An arginine in a helix of the target, a DUF222 domain-containing protein from Microbacteriaceae, points its charge toward the starting antibody Fv. Everything here is computational: the structures are models, and each outcome comes from a prediction rather than an experiment.

Target: MTTHTDELERTIASDPVLSDEAHAAEVYLARTLAAELDRQAVRGDLQTRTIATYAGTLGALRRVVRDERARRLRESARETRPASRLAMIQAQAAKVAAPGS

Starting Fv, numbered sequentially along each chain: VH: QVQLVQSGAEVKKPGASVKVSCKASGYTSTVSLVSWVRQAPGQGIEWMGWIINNGGFTNYAQKVQGRVTMTTDRSTSTAYMDLRSLRSDDTAVYYCARDVFEFTRPNIMSPKNEVWGQGTTVTVSS VL: DVVMTQSPLSLPVTLGQPASISCRSSQSLLYSDGDNSLNWFQQRPGQSPRRLIYKASNLASGVPDRFSGSGSGTDFTLKISRVEAEDVGFYYCMQDSRSPWTFGGGTKVEIK

Predicted starting complex, target first:
């Protein structure tokens, strides 16, 4: 028997972008709603408002993944050019040189 | 303006399956809900369930538990309702209806732009 | 399940006169924010259902203002201020606060 929480965790695991702190609030809300839906299901008291809110939140998370995958495809095309590879090497070097890291 | 066109009438024997389609004309990039209801001859309306087109999130009526699967195909803007292990009391007209959810705080659903399919008659006879 | 009970089951009406349909739910449909998850549907002969009213009293898009909904909690009313020939058909109340969503048994409106 699959819970909403189990399905949500598979969705979150499908792309590391959903582990980024930039999306932490939406992911926390989704986890809260999935857990509440699971409690409602056990009670036999599934509420339409909870279902609808979770569905909207899940849709937002899926848009985040879709947008990030599109961004990666654009960056991958750039990385095959010598200038883009050099810029990437330079950016990585700057990160290693940052204080305290 | 969105219109929903459902698949044609079906005649089935008990134990068979039926898959009804519900195709939306027009583009939708928003989260939408497709509800399925049915109406047996001379009877009232019975809710069967709904599916959210973004991610396949479903909610089914207990009366059809284990026998129904609702799916969507976003590339064709089509929703499907697959009902298995058909019985004579599944004879009905099946309707789909589509709403676009307005996600607002305090998270209250308000169905807007609701549109219905024309109905699909499914007859289950031995 | 939330049981929805309509009355009357049959409602013969005179053109131009008002009509009233009652719906009672076995559980309160009132949310803490004051909204009621009660809907009214119309089904004309040979047609698909059409939502007339949502949240007990809100007119759905494109519905004539001769239709109105009222009530709260467990008791609700659909009114037609002046019945027209096109209003013939079945009317259903429906709750969508709890799964499963449930409909009333229907009221047949016909011209006498």
């Amino acid at each position: 028997m699959t819970t909403h929480t189990d399905e949500l965790e598979r969705t979150i695991a499908s792309d590391p972008v959903l582990s980024d702190e930039a999306h932490a609030a939406e992911v926390y809300l989704a986890r809260t709603l999935a857990a509440e839906l699971d409690r409602q299901a056990v009670r036999g008291d599934l509420q339409t408002r909870t279902i609808a809110t979770y569905a909207g939140t899940l849709g937002a998370l899926r848009r985040v993944v879709r947008d990030e995958r599109a961004r990666r495809l654009r960056e991958s095309a750039r990385e095959t050019r010598p200038a883009s590879r050099l810029a990437m090497i330079q950016a990585q070097a700057a990160k290693v040189a940052a204080p305290g890291s | 303006q969105v219109q929903l066109v459902q698949s044609g009438a079906e005649v089935k024997k008990p134990g068979a399956s039926v898959k009804v389609s519900c195709k939306a004309s027009g583009y939708t990039s928003t989260v939408s809900l497709v509800s399925w209801v049915r109406q047996a001859p001379g009877q009232g309306i019975e809710w069967m369930g709904w599916i959210i087109n973004n991610g396949g999130f479903t909610n089914y009526a207990q009366k059809v538990q284990g026998r129904v699967t609702m799916t969507t195909d976003r590339s064709t803007s089509t929703a499907y309702m697959d009902l298995r292990s058909l019985r004579s009391d599944d004879t009905a007209v099946y309707y789909c209806a589509r709403d676009v959810f307005e996600f607002t705080r305090p998270n209250i659903m308000s169905p807007k732009n609701e549109v219905w399919g024309q109905g699909t008659t499914v007859t289950v006879s031995s | 399940d939330v049981v929805m009970t309509q009355s009357p089951l049959s409602l013969p009406v005179t053109l131009g006169q008002p009509a009233s349909i009652s719906c009672r739910s076995s559980q309160s449909l009132l949310y803490s924010d004051g909204d009621n998850s009660l809907n009214w549907f119309q089904q004309r002969p040979g047609q698909s259902p059409r939502r007339l009213i949502y949240k007990a009293s809100n007119l759905a898009s494109g519905v004539p203002d001769r239709f109105s909904g009222s009530g709260s909690g467990t008791d609700f009313t659909l009114k037609i201020s002046r019945v027209e020939a096109e209003d013939v058909g079945f009317y259903y109340c429906m709750q969508d606060s709890r799964s499963p969503w449930t409909f009333g048994g229907g009221t047949k409106v016909e011209i006498k």

That arginine, R49, forms salt bridges with light-chain D33 and D35. CDR-L3 follows the target's D45 to T48, while heavy-chain W50, I52, F57 and F101 cover the helical face around target I51, A52 and A55. This design is our first baseline.

Heavy-chain W50H/G55L/F101G is computed to be strongly unfavorable. No reliable pose emerges, so any explanation is inference: the swaps shrink or remove the rings against target I51 and A52, and add bulk near R62.

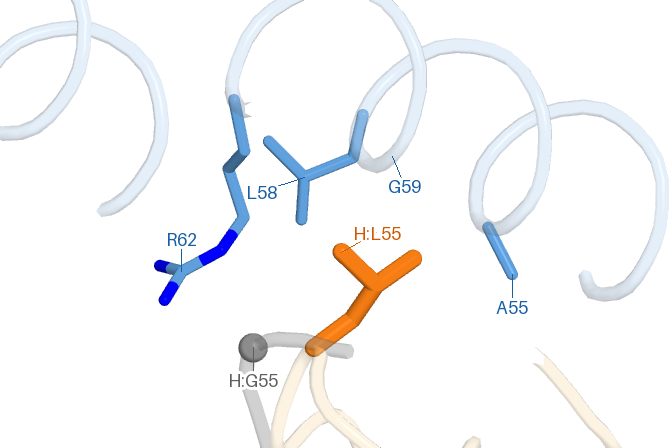
Heavy-chain G55L overlaid on the earlier pose near target A55, L58, G59 and R62, with the old side chain gray, the new orange and the target blue. Dashes in these pictures mark polar contacts in a single prediction; some don't hold up in repeat predictions, and the text doesn't count them.

For heavy-chain S110D with light-chain S97L/R98K, the predicted effect is strongly positive, and this becomes the baseline. The pose shifts, and D110 makes a salt bridge to target R49 where serine had no lasting contact. L97 and K98 lie against target D45, replacing a backbone bond to T48 and a salt bridge, and K98 bonds to the R43 backbone. The added charge pairing plausibly helps, but the three swaps share the credit.

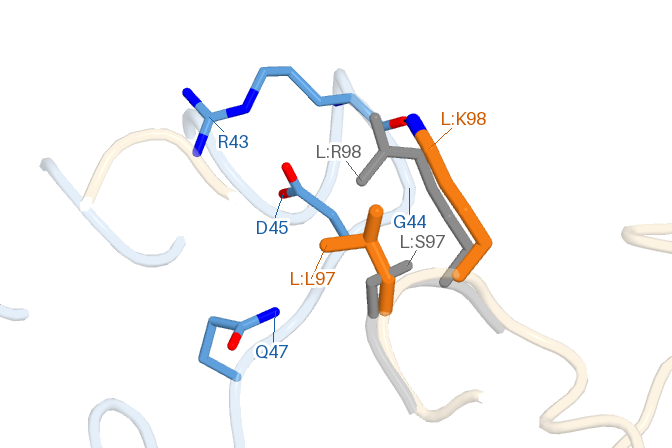
Light-chain R98K/S97L near target R43, G44, D45 and Q47.

Heavy-chain V31Y/N59L/I108L has a large negative predicted effect. Y31 reaches target G59 instead of A52, L108 gives up isoleucine's contact with R49, and L59 only grazes the surface. The tyrosine gains a hydrogen bond, but the pose moves and packing against target T48 and I51 is lost.

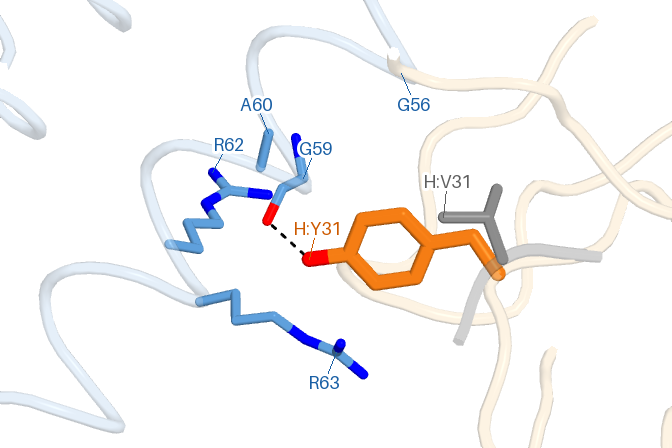
Heavy-chain V31Y near target G56, G59, R62 and R63.

Heavy-chain N59I/F101L with light-chain L97T is computed to be unfavorable. The smaller L101 keeps target A52 but loses T48, and T97 trades contact with D45 for a backbone bond to T48. Thinner hydrophobic coverage may be the cost.

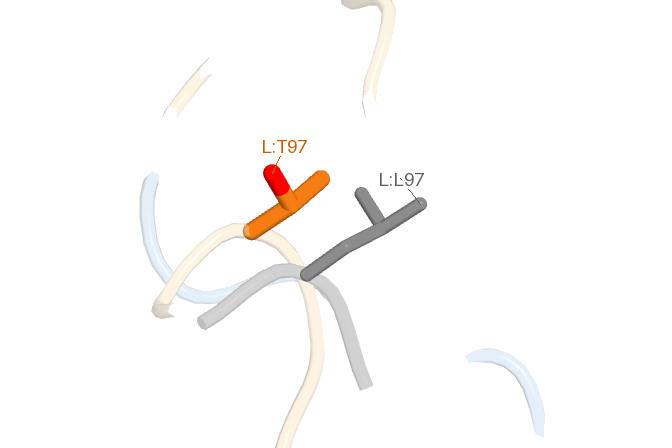
Light-chain L97T, with no target residue near enough to draw.

With heavy-chain F103R and light-chain S37D/W101H, the predicted effect is positive, and all three carry forward into the baseline. R103 hydrogen-bonds to target T57, where phenylalanine merely brushed T53. D37 adds a salt bridge to target R49, and H101 hydrogen-bonds to T48 where tryptophan leaned against it. Light-chain Y31 also gains contacts with target R49 and T50. Polar partners seem to suit these polar residues, though no swap is isolated.

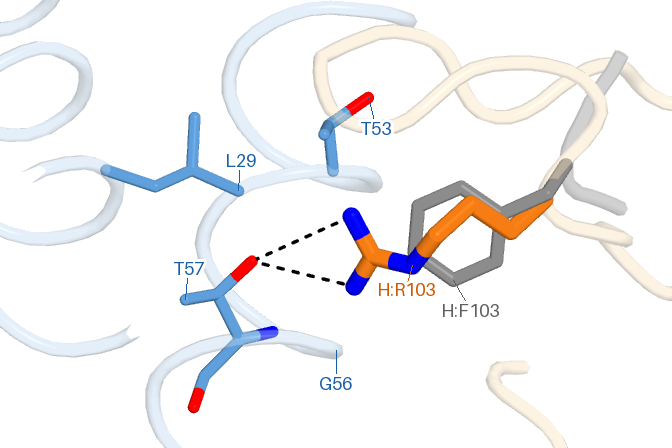
Heavy-chain F103R near target L29, T53, G56 and T57.

Heavy-chain N54D/P106S with light-chain Y31F comes out unfavorable in the computation. D54 gains a salt bridge to target R63, while S106 loses proline's faint contacts. F31 still rests against target Q47 and R49, but both hydrogen bonds to T50 disappear, suggesting that the tyrosine hydroxyl matters.

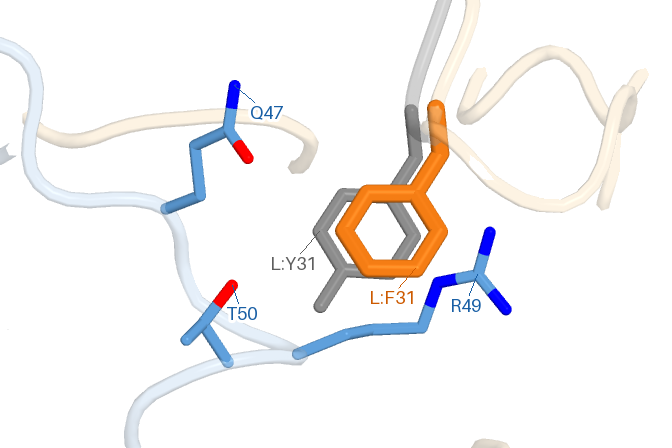
Light-chain Y31F beside target Q47, R49 and T50.

The predicted effect of heavy-chain L33Q/I52K/N59A is strongly negative. The model cannot place this variant with confidence. I52 had been against target I51, and a charged lysine probably fits that greasy patch poorly.

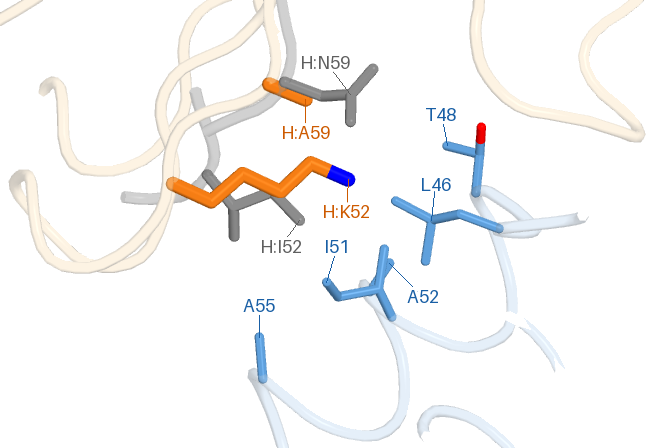
Heavy-chain I52K/N59A overlaid on the earlier pose near target L46, I51 and A55.

Heavy-chain N107S/I108D with light-chain S99M is computed to be very unfavorable. M99 keeps the backbone bond to target L46 and adds packing against L46 and I51, while S107 and D108 make no stable contact. The pose shifts, and heavy-chain W50, F57 and F101 each lose a contact, so the methionine may be crowding its neighbors.

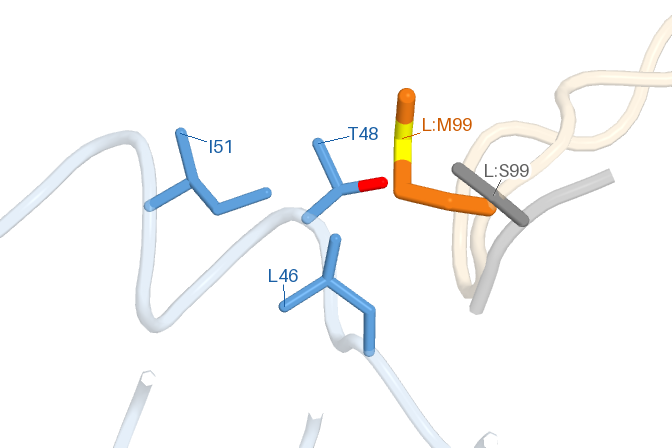
Light-chain S99M beside target L46, T48 and I51.

Heavy-chain L33Y/F57L/N59W brings a large negative predicted effect. F57 spanned target H4, I51, Y54 and A55, whereas leucine reaches only A55 and L58. W59 takes over H4 and I51, and Y33 adds little. In the shifted pose, heavy-chain R103 loses target T57 and approaches the like-charged R63.

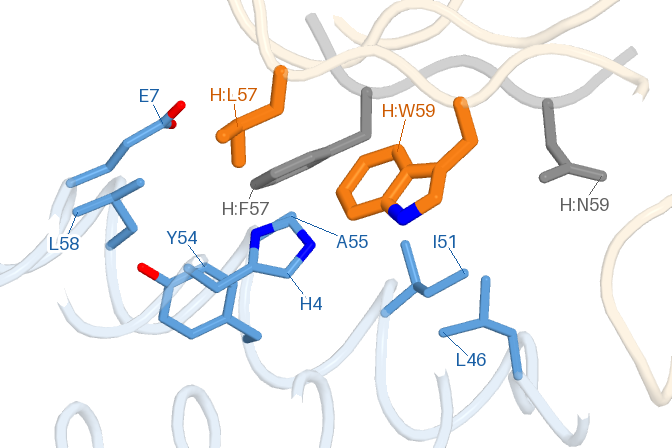
Heavy-chain F57L/N59W near target H4, I51, Y54, A55 and L58.

For heavy-chain F101W/P106W/M109N, the computed result is strongly unfavorable. Neither tryptophan finds a steady partner, so position 101 no longer covers target A52. N109 loses both methionine's packing and its backbone bond to target T53, and the bonds to T50 and T57 go too.

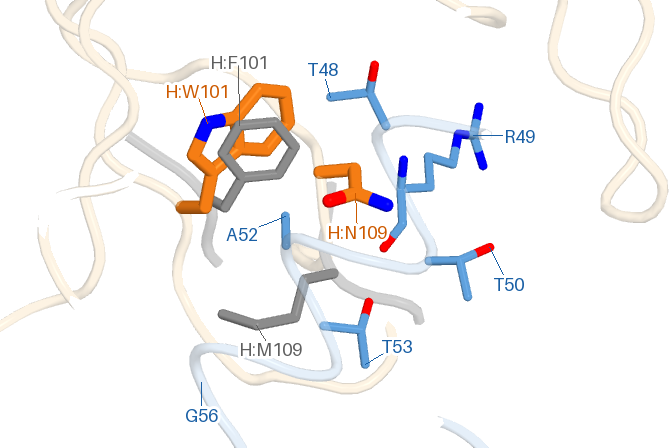
Heavy-chain M109N/F101W near target R49, A52 and T53.

Heavy-chain F57W with light-chain L97M/H101W is predicted to have a strongly negative effect. W57 gains target L37 but loses A55. W101 still hydrogen-bonds to target T48, but M97 drops its backbone bond there, and bonds to T57 and the T50 backbone vanish. The larger rings may disturb the fit nearby.

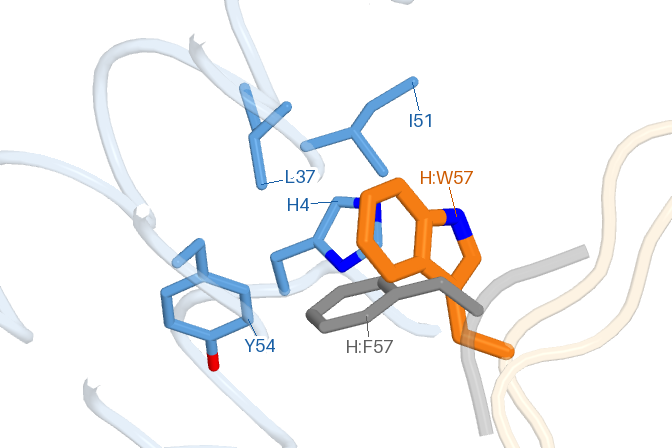
Heavy-chain F57W beside target H4, L37, I51 and Y54.

Heavy-chain N107G with light-chain Y31F/D33E is computed to be unfavorable. G107 keeps the same faint contacts, and F31 again forfeits the bonds to target T50. E33 keeps its charge yet loses target R49, although light-chain D35 picks up a salt bridge there. Side-chain length appears to matter alongside charge.

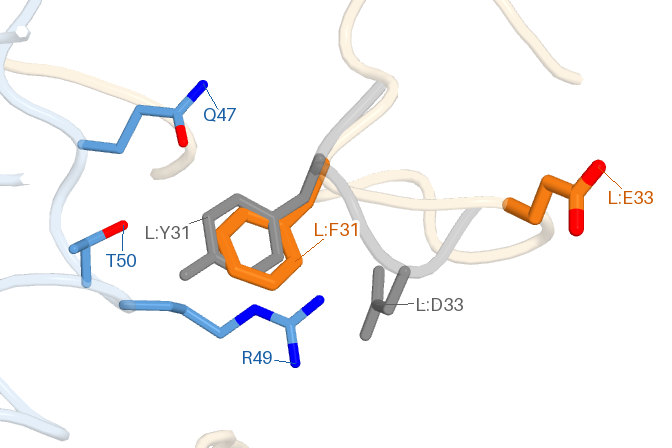
Light-chain Y31F/D33E near target Q47, R49 and T50.

Light-chain Y31I/D37G/H101Q has a strongly negative predicted effect. I31 only skims target Q47, G37 cannot form the salt bridge to R49, and Q101 does not reproduce histidine's bond to T48. Three neighboring polar anchors go at once.

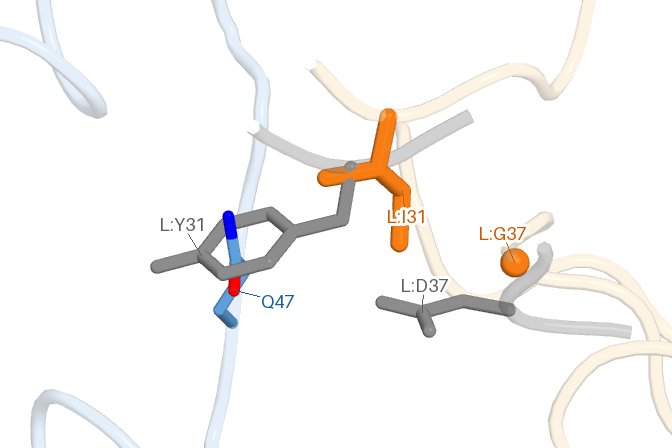
Light-chain Y31I/D37G near target Q47.

Light-chain D33V/D35P/K55Y is computed to be highly unfavorable. Y55 removes a positive charge near target R49, which ought to help, but V33 loses its salt bridge and P35 remains peripheral. Light-chain Y31 also leaves target T50 for E36 and Q40, suggesting that CDR-L1 has rearranged.

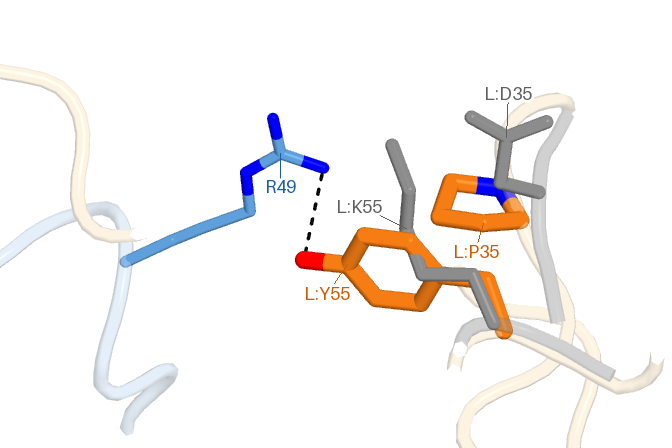
Light-chain K55Y/D35P beside target R49.

With heavy-chain L33V/R103Q and light-chain D96E, the predicted effect is large and negative. The shorter, neutral Q103 loses the hydrogen bond to target T57. E96 loses the backbone bond to target T48, and V33 gives up leucine's slight touch there.

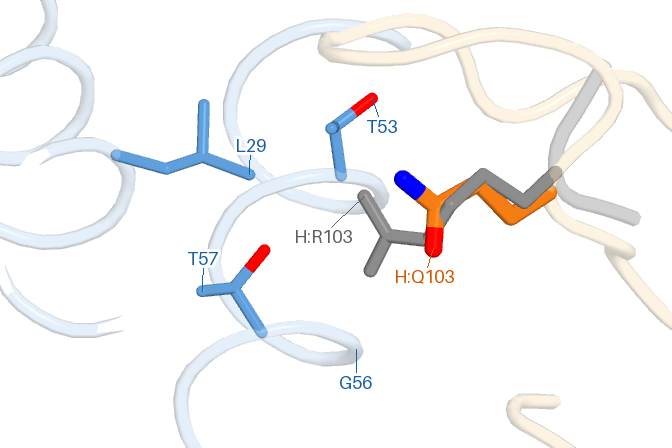
Heavy-chain R103Q near target L29, T53, G56 and T57.

Heavy-chain S29N/I52K with light-chain D33E computes as strongly unfavorable. Position 29 has no stable contact either way. K52 lies against target A55 instead of I51, and E33 again misses R49 while light-chain D35 steps in. Both swaps also appeared in earlier unfavorable variants, though never alone.

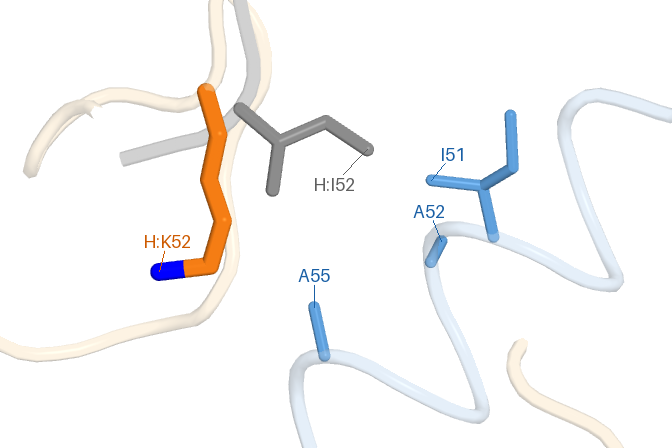
Heavy-chain I52K beside target I51, A52 and A55.

The predicted effect of heavy-chain N107V/M109Y with light-chain K55D is strongly negative. No trustworthy pose is found, so contacts cannot explain it. An acid near target R49 looks reasonable, but tyrosine may be too bulky for methionine's place against T53.

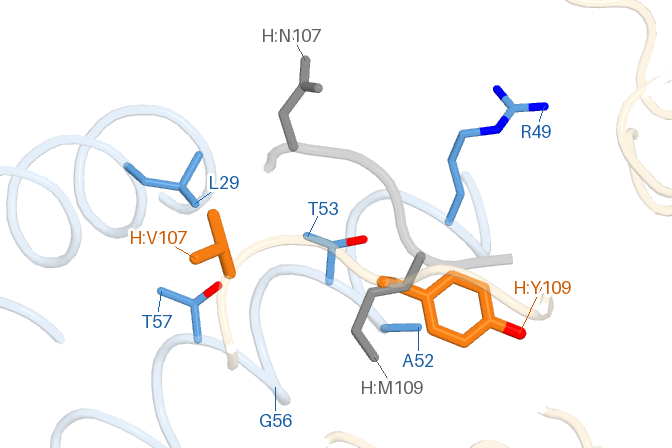
Heavy-chain M109Y/N107V overlaid on the earlier pose near target L29, R49, T53 and T57.

The best design overall carries heavy-chain F103R/S110D and light-chain S37D/S97L/R98K/W101H. It is computed to be far more favorable than the start, with a confidently modelled interface.

Final Fv: VH: QVQLVQSGAEVKKPGASVKVSCKASGYTSTVSLVSWVRQAPGQGIEWMGWIINNGGFTNYAQKVQGRVTMTTDRSTSTAYMDLRSLRSDDTAVYYCARDVFERTRPNIMDPKNEVWGQGTTVTVSS VL: DVVMTQSPLSLPVTLGQPASISCRSSQSLLYSDGDNDLNWFQQRPGQSPRRLIYKASNLASGVPDRFSGSGSGTDFTLKISRVEAEDVGFYYCMQDLKSPHTFGGGTKVEIK

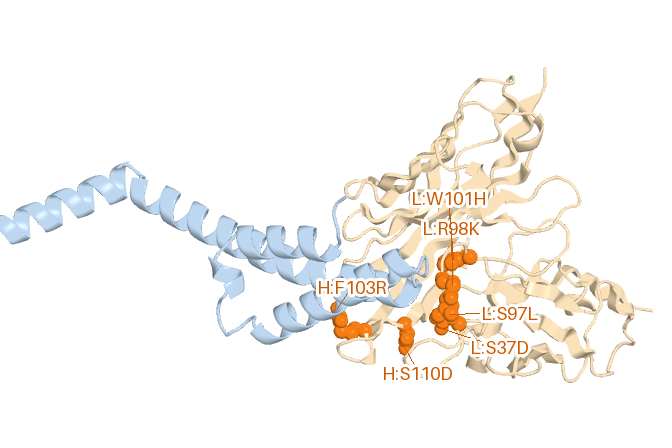
The final complex, with the target pale blue, the Fv pale orange and the changed side chains as orange spheres.

The predictions favor surrounding target R49 with aspartates, at heavy-chain 110 and light-chain 33 and 37. They also favor hydrogen-bonding partners for the target's threonines: light-chain Y31 for T50, light-chain H101 for T48 and heavy-chain R103 for T57. Light-chain 96, 97 and 99 supply backbone bonds to target T48 and L46, while light-chain K98 pairs with target D45. The helical face from target I51 to A55 appears to want closely fitted hydrophobic side chains, namely heavy-chain W50, I52, F57, F101 and M109.

Since swaps always came in groups, the cautions are inferences. The predictions argue against lysine at heavy-chain 52, resizing the phenylalanines at heavy-chain 57 and 101, replacing heavy-chain M109, removing the hydroxyl of light-chain Y31, and lengthening or neutralizing light-chain D33.